Student: The target is an Ig-like C2-type domain of human nephrin: PQVEHPTPLTKVAAAGDSTSSATLHCRARGVPNIVFTWTKNGVPLDLQDPRYTEHTYHQGGVHSSLLTIANVSAAQDYALFTCTATNALGSDQTNIQLVSIS

The starting antibody Fv, numbered sequentially along each chain: VH: EVQLQQSGPELVKPGASVKVSCKASGYTFTYAVNYWVKQNHGESLEWIAYIYNFSGRTFYNQKFQGKATVTLDKSSSTAFMHLNSLTSEDSAVYYCAREDNLFPFWGQGTLVTVSA VL: QAVVTQESALTTSPGETVTLTCRSSTGPDFTLNYVNWVQEKPDHLFSGLIGVLNKLAPGVPARFSGSLTGDKAVLTITGAQTEDEAIYFCALQQGYDLVFGGGTKLTVL

In silico complex, binder last:
């Protein structure tokens, strides 16, 4: 599949006050079925952590994964997140850095 | 500031077990990933295991599967590594480490010496 | 399984700029995005220098910097000082595998 790369490194800002949320958006085109996986600093996300919610959908030939991080923590969540889209033909990925509101 | 304080050195006989502790202070323990690393007497470093502090899920380097068991106690903000059936090959300095945001933080190390 | 290669030893002098390299035998581009640099001083004193995205760790002197060039990660010390004499490890994250280089012993005469 082919992931959208609007910049070499996408940044998403959120307050790190343990009450705010951030949504990271990953979009890919390619041959179905496309499976999305998320890593934080290269390590697969702890999917048992209820702060992480992933919602996937398909619209107009574009497959999307939305990762929502609830209760963003300044100590932990300002990290590099990577979305990898995979199908039978291979994989592609994009990097999203979660940053503080300046 | 994050600080990782490890338990003191261990001198044990072959076949024994040890439990190394790693107490965290500073920001949040709950959402971190704790790493365990072995420094061999040749100064090389090898990762042993990861533990997700929230769920307690663990992942092991295959080389240490069956040798190491990692656990945590959220109430004391402490991670643990248990090494069993020790041999002289297990004599090393063992470190805990964690990432906060983009930076690794290291404990001071725990020397384990296995001597007949 | 990736193999991470570093120079075994380098010698420099106070005030000089020195570069240490870290190369993976294999790995997608994201592996180089997850390079970490750590310093080992005597008595096994490890401290993080450079984190993900080449971010300088808090409290680390500004003379340290990280970069990516071609197929390798580079640690640069601009204006080396005698206290910089240490062993420097790079580590690359690939899934659950954290692969360390063999370490570079830097001597500052």
């Amino acid at each position: 599949p082919q992931v959208e790369h609007p910049t070499p490194l996408t940044k998403v800002a959120a307050a790190g006050d343990s009450t705010s949320s951030a949504t990271l958006h990953c979009r890919a085109r390619g041959v179905p079925n496309i499976v999305f996986t998320w890593t934080k600093n290269g390590v697969p996300l702890d999917l048992q952590d209820p702060r992480y919610t992933e919602h996937t959908y398909h619209q107009g030939g574009v497959h999307s994964s939305l990762l929502t991080i609830a209760n963003v923590s300044a100590a932990q969540d300002y990290a590099l997140f990577t979305c990898t889209a995979t199908n039978a033909l291979g994989s592609d990925q994009t990097n999203i850095q979660l940053v503080s509101i300046s | 500031e994050v600080q990782l304080q490890q338990s003191g050195p261990e001198l044990v006989k072959p076949g024994a077990s040890v439990k190394v502790s790693c107490k965290a202070s500073g920001y949040t323990f709950t959402y971190a990933v704790n790493y365990w690393v072995k420094q061999n007497h040749g100064e090389s470093l090898e990762w042993i295991a990861y533990i997700y502090n929230f769920s307690g899920r663990t992942f092991y380097n295959q080389k240490f599967q069956g040798k190491a068991t990692v656990t945590l106690d959220k109430s004391s903000s402490t991670a643990f590594m248990h090494l069993n059936s020790l041999t002289s090959e297990d004599s090393a300095v063992y470190y805990c480490a964690r990432e906060d945001n983009l930076f690794p933080f290291w404990g001071q190390g725990t020397l384990v010496t296995v001597s007949a | 399984q990736a193999v991470v290669t570093q120079e075994s030893a380098l010698t420099t002098s106070p005030g000089e700029t020195v570069t240490l390299t870290c190369r993976s035998s294999t790995g997608p581009d994201f592996t180089l995005n997850y390079v970490n640099w750590v310093q080992e001083k005597p008595d096994h004193l490890f401290s993080g220098l450079i984190g993900v995205l080449n971010k300088l760790a808090p409290g680390v002197p500004a003379r340290f910097s990280g970069s990516l060039t071609g197929d390798k990660a580079v640690l640069t010390i601009t204006g080396a000082q005698t206290e910089d004499e240490a062993i420097y490890f790079c580590a690359l994250q690939q899934g659950y595998d954290l692969v360390f280089g063999g370490g570079t012993k830097l001597t500052v005469l």

Tutor: Every structure and outcome here is computed, and none has been confirmed by experiment.

Student: Would light Leu32Arg be expected to raise or lower binding?

Tutor: Raise it, most likely by a lot. In CDR-L1, Leu32 has no stable contact, whereas Arg32 hydrogen-bonds through its backbone to target Gln93, which light Phe30 stops touching. Since the bond doesn't use the new side chain, the contacts only partly explain the gain. This variant becomes the reference.

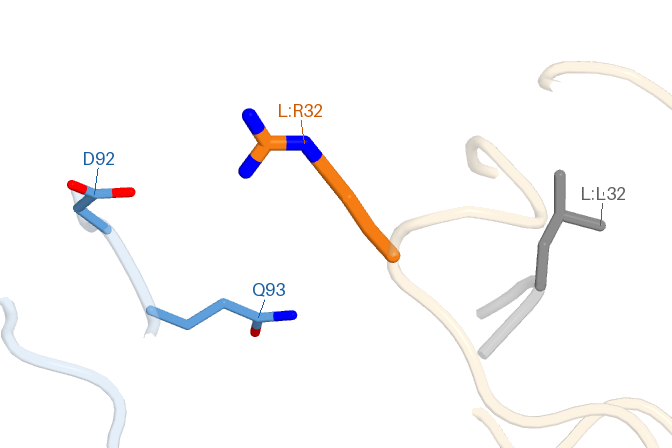
Light Leu32Arg near target Asp92 and Gln93, with the old side chain gray, the new one orange and target residues blue. Each close-up shows one of several predicted models, with close polar atoms joined by dashes; the description keeps to bonds found in a majority of the models.

Student: Weaker or stronger with heavy Asn101Ser?

Tutor: Much weaker, by prediction. Asn101, in CDR-H3, hydrogen-bonds to the backbone of the target loop from Ala74 to Tyr78. Serine keeps only the bond from its own backbone to target Asn41. It is probably too short to replace the amide, which can both donate and accept hydrogen bonds.

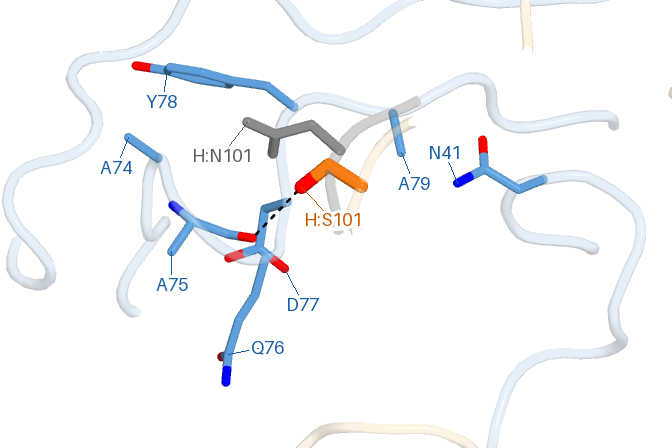
Heavy Asn101Ser with target Asn41 and Ala74 through Ala79.

Student: If the binder carried light Tyr96Ile, would binding get stronger?

Tutor: No, it is predicted to weaken sharply. Both side chains rest against target Pro44 from CDR-L3, and heavy Tyr50 and Tyr52 even gain contact with target Val43, so the contacts don't explain the drop. Perhaps a flat aromatic ring suits proline better than a branched side chain does.

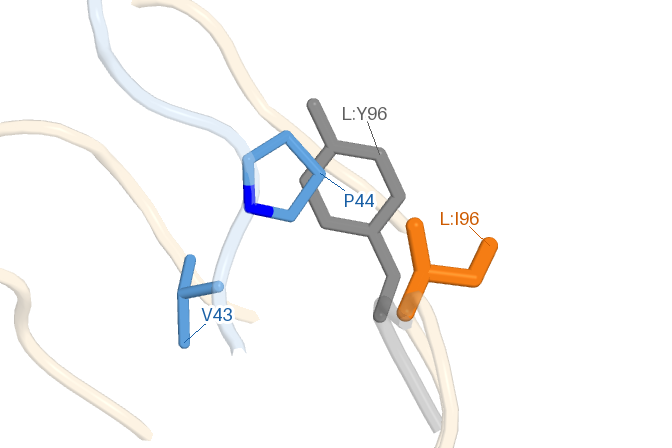
Light Tyr96Ile with target Val43 and Pro44.

Student: Does the heavy Phe54Trp variant hold on more tightly?

Tutor: Seemingly not; its modelled grip loosens greatly. Phe54, in CDR-H2, lies against target Gln48, Asp49 and Pro50. With tryptophan, no reliable pose emerges, so I can only suggest that the larger ring doesn't fit against this loop.

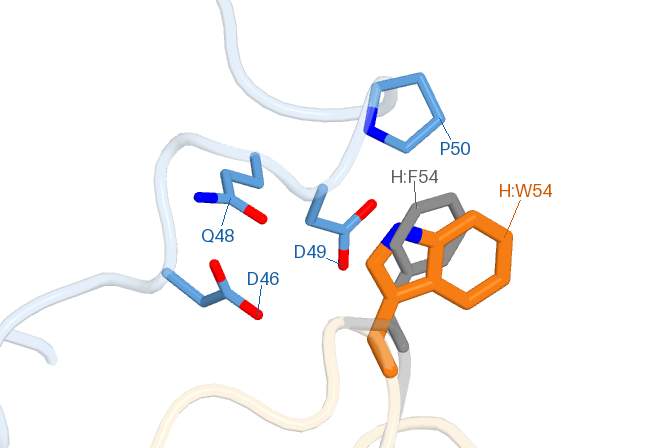
Heavy Phe54Trp with target Asp46, Gln48, Asp49 and Pro50.

Student: Tell me what light Tyr34Glu does to affinity.

Tutor: It lowers predicted affinity steeply. Tyr34, in CDR-L1, touches target Asn41, Gly42 and Leu80 and hydrogen-bonds to Thr82. The glutamate variant can't be placed with confidence. Presumably it loses the ring's broad contact while bringing a charge to an uncharged patch.

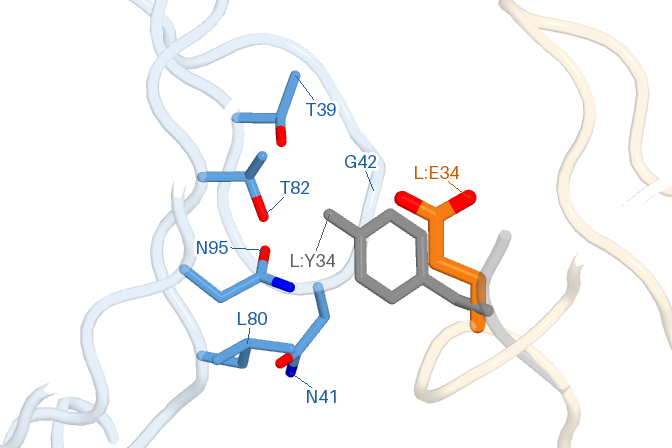
Light Tyr34Glu, overlaid on the earlier pose, with target Asn41, Gly42, Leu80 and Thr82.

Student: Relative to the reference, should heavy Tyr31Ser raise or lower binding?

Tutor: Lower it, most likely. Tyr31, in CDR-H1, sits against target Arg51, Ser73 and Gln76. Serine instead makes hydrogen bonds to target Asp49 and Arg51. These apparently don't repay the lost packing, perhaps because water competes well for such polar groups.

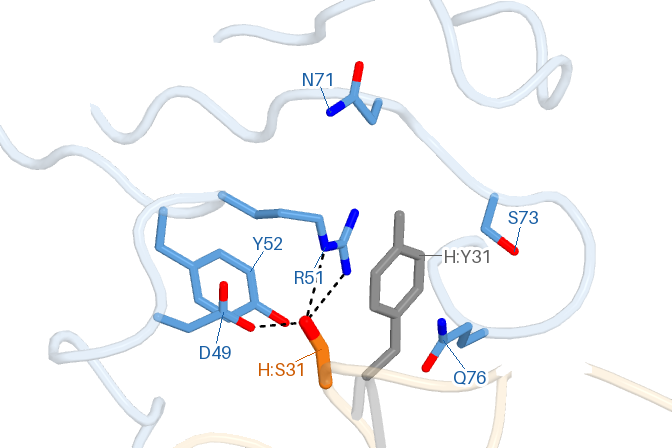
Heavy Tyr31Ser with target Asp49, Arg51, Ser73 and Gln76.

Student: Is the binder weaker or stronger with heavy Ser55Pro?

Tutor: Far weaker, as computed. Ser55, in CDR-H2, hydrogen-bonds to target Asp46 through both backbone and side chain, and touches Gln48. The proline variant has no trustworthy pose. Proline lacks both the hydroxyl and the backbone NH, and may also distort the loop.

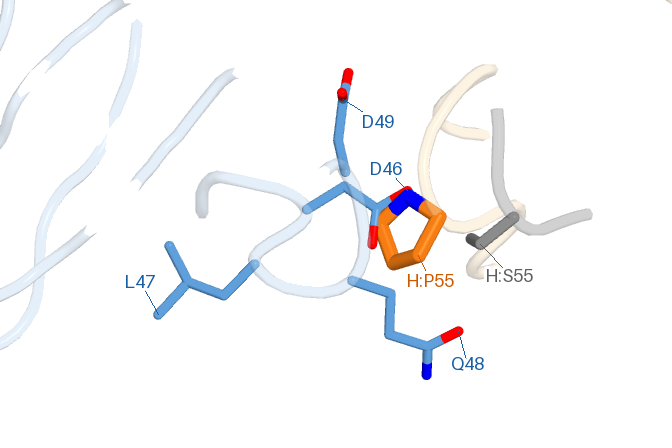
Heavy Ser55Pro, overlaid on the earlier pose, with target Asp46 through Asp49.

Student: Would binding strengthen with heavy Asn101Phe?

Tutor: No, it is expected to weaken greatly, and its binding position is uncertain. A phenyl ring can't form asparagine's hydrogen bonds to the backbone of target Ala74 through Tyr78. Taken with serine, this suggests the site needs well-placed polar groups, which bulk can't replace.

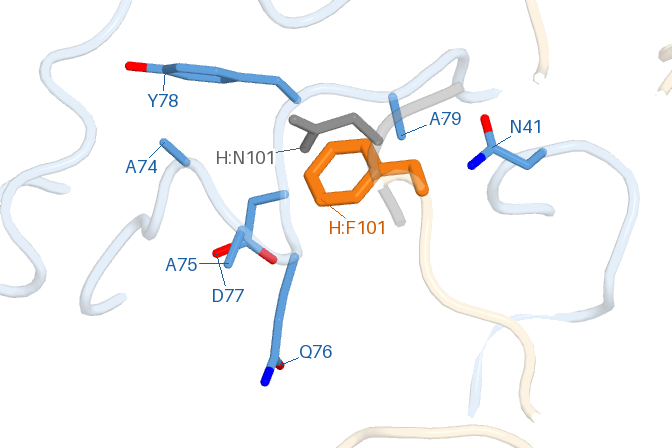
Heavy Asn101Phe with target Asn41 and Ala74 through Ala79.

Student: Is the grip tighter with heavy Tyr52Lys?

Tutor: Seemingly not; the predicted grip is far looser. Tyr52, in CDR-H2, hydrogen-bonds to the backbone of target Pro44 and leans on Pro44 and Asp46. Lysine forms a salt bridge with target Glu54, but in a different pose. I infer that the tyrosine helps hold the original arrangement, and that the new charge pair is poor compensation.

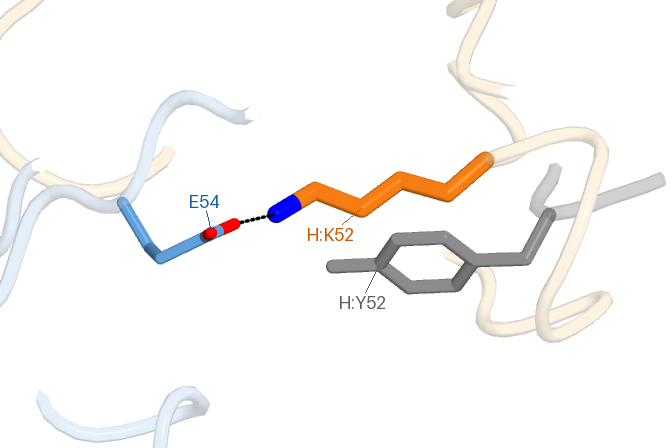
Heavy Tyr52Lys with target Glu54, the old binder overlaid on the new pose.

Student: What does light Leu53Thr do to affinity?

Tutor: It lowers it considerably in the prediction. Leu53, in CDR-L2, nestles against target Leu9, Leu80 and Gln97, while threonine makes no lasting contact. It is probably too short and polar for this largely hydrophobic spot. Some heavy-chain contacts go too, including Asn101's bond to target Ala74.

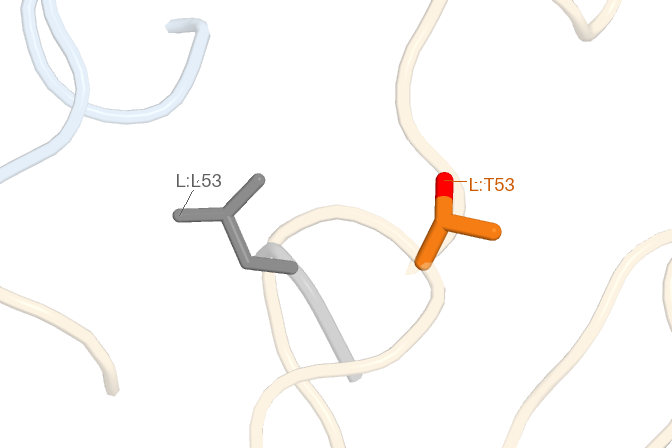
Light Leu53Thr, the old binder overlaid on the new pose, with no target residue near enough to draw.

Student: Would you expect heavy Leu102Ser to raise or lower binding?

Tutor: Lower it, most likely by a wide margin. Leu102, in CDR-H3, presses against target Ala79, whereas serine only grazes Asn41, Tyr78, Ala79 and Leu80. Leucine's nonpolar bulk probably fills space that serine leaves open.

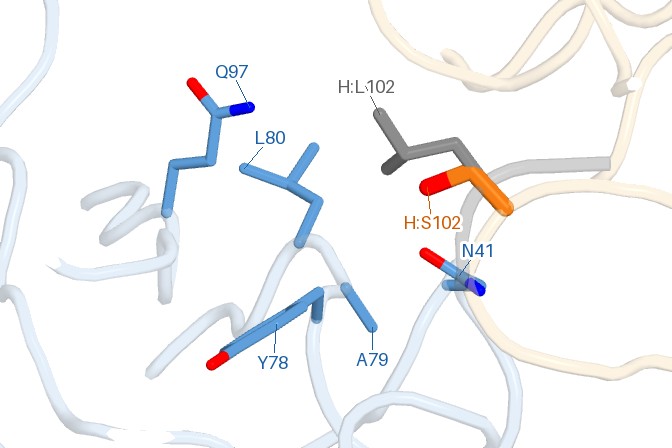
Heavy Leu102Ser with target Asn41, Tyr78, Ala79 and Leu80.

Student: Weaker or stronger with heavy Asn101Gln?

Tutor: Much weaker, the prediction says. Glutamine keeps the backbone bond to target Asn41, but along the Ala74 to Tyr78 loop it bonds only to Ala74. Heavy Tyr52, Phe54 and Ser55 also lose some contact. The amide is the same but sits one carbon farther out, so all the substitutions tried here point to a need for asparagine's chemistry at asparagine's length.

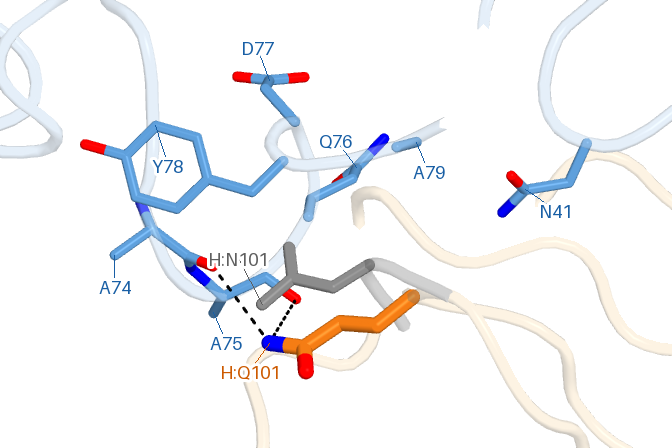
Heavy Asn101Gln with target Asn41 and Ala74 through Ala79.

Student: If the binder carried heavy Tyr31Phe, would it bind more strongly?

Tutor: No, predicted binding weakens. The ring still meets target Arg51 and Gln76 but no longer Ser73, and light Gln93 loses touch with target Val43. Serine offers a hydroxyl without the ring and phenylalanine the reverse, so both features seem useful, although no hydrogen bond from Tyr31 appears.

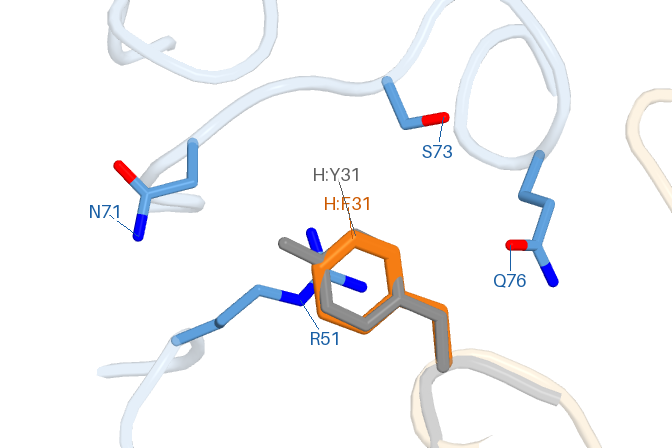
Heavy Tyr31Phe with target Arg51, Asn71, Ser73 and Gln76.

Student: Does the heavy Ser55Asn variant hold on more tightly?

Tutor: Seemingly not; its computed grip is much looser, with no dependable pose to inspect. Unlike proline, asparagine keeps the backbone NH, so that group alone appears insufficient. Both results fit a site beside target Asp46 and Gln48 that prefers a small hydroxyl side chain.

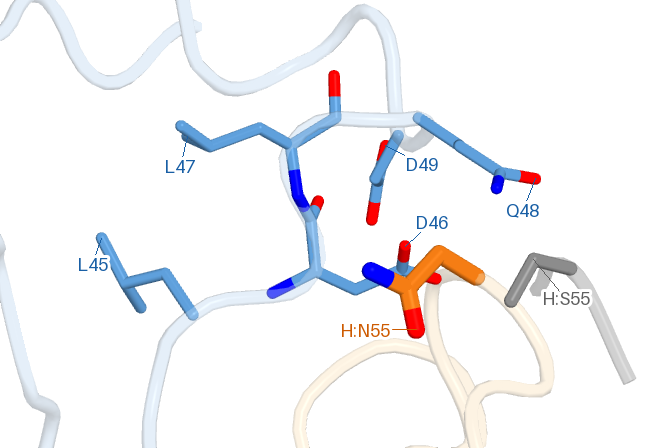
Heavy Ser55Asn, overlaid on the earlier pose, with target Leu45 through Asp49.

Student: Tell me how heavy Glu99Tyr affects affinity.

Tutor: It raises predicted affinity. Glu99, in CDR-H3, hardly reaches target Asn41, whereas tyrosine settles against it. A neutral ring plausibly covers that amide better than a carboxylate does. Nearby, heavy Asn101 now rests on target Ala75 and bonds to it backbone to backbone instead of through its side chain. Heavy Ser55 loses its backbone bond to target Asp46 but keeps the side-chain one. This variant becomes the reference.

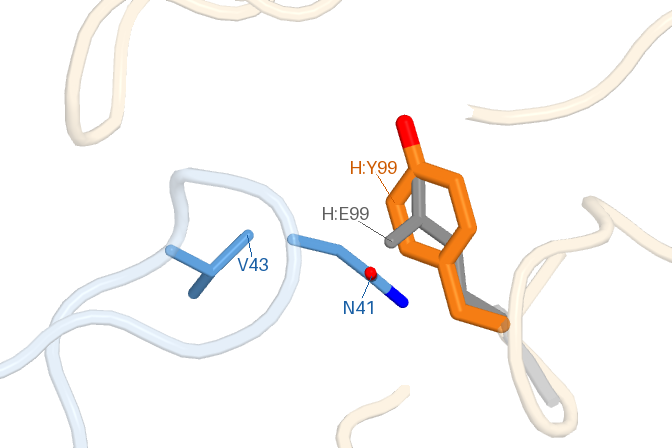
Heavy Glu99Tyr with target Asn41 and Val43.

Student: Which design is best overall?

Tutor: The one carrying only light Leu32Arg and heavy Glu99Tyr. It is predicted to bind far better than the starting design, and its modelled interface is confident.

Its sequence: VH: EVQLQQSGPELVKPGASVKVSCKASGYTFTYAVNYWVKQNHGESLEWIAYIYNFSGRTFYNQKFQGKATVTLDKSSSTAFMHLNSLTSEDSAVYYCARYDNLFPFWGQGTLVTVSA VL: QAVVTQESALTTSPGETVTLTCRSSTGPDFTRNYVNWVQEKPDHLFSGLIGVLNKLAPGVPARFSGSLTGDKAVLTITGAQTEDEAIYFCALQQGYDLVFGGGTKLTVL

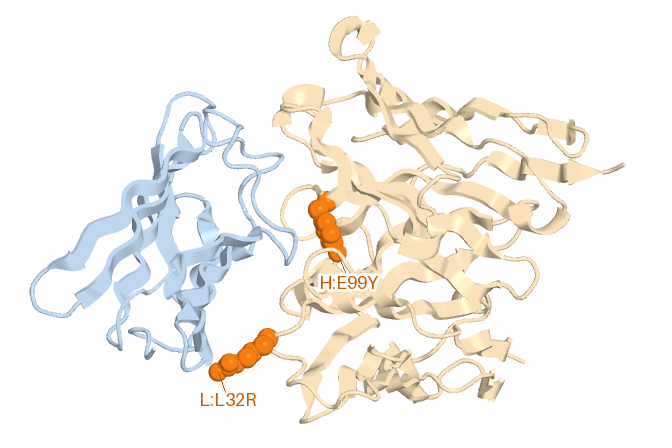
The final complex, with the target pale blue, the binder pale orange and the side chains of light Arg32 and heavy Tyr99 as orange spheres.

Student: What does this target want from a binder?

Tutor: The predictions favor asparagine at heavy 101, bonding to the backbone of target Ala74 through Tyr78, with leucine at heavy 102 against target Ala79 and Leu80. They favor tyrosines at heavy 99 and light 34 around target Asn41, and leucine at light 53 against target Leu9 and Leu80.

Along the target loop from Pro44 to Arg51, they favor tyrosines at light 96, heavy 52 and heavy 31, phenylalanine at heavy 54 and a small serine at heavy 55. Arginine is preferred at light 32, beside target Gln93. Both gains come at positions that had little or no contact beforehand.

They argue against shrinking the packing side chains, replacing interface tyrosines with charged residues, or enlarging heavy 54 or 55. Where a residue already fits closely, even a near relative, such as glutamine for asparagine or phenylalanine for tyrosine, can cost predicted binding.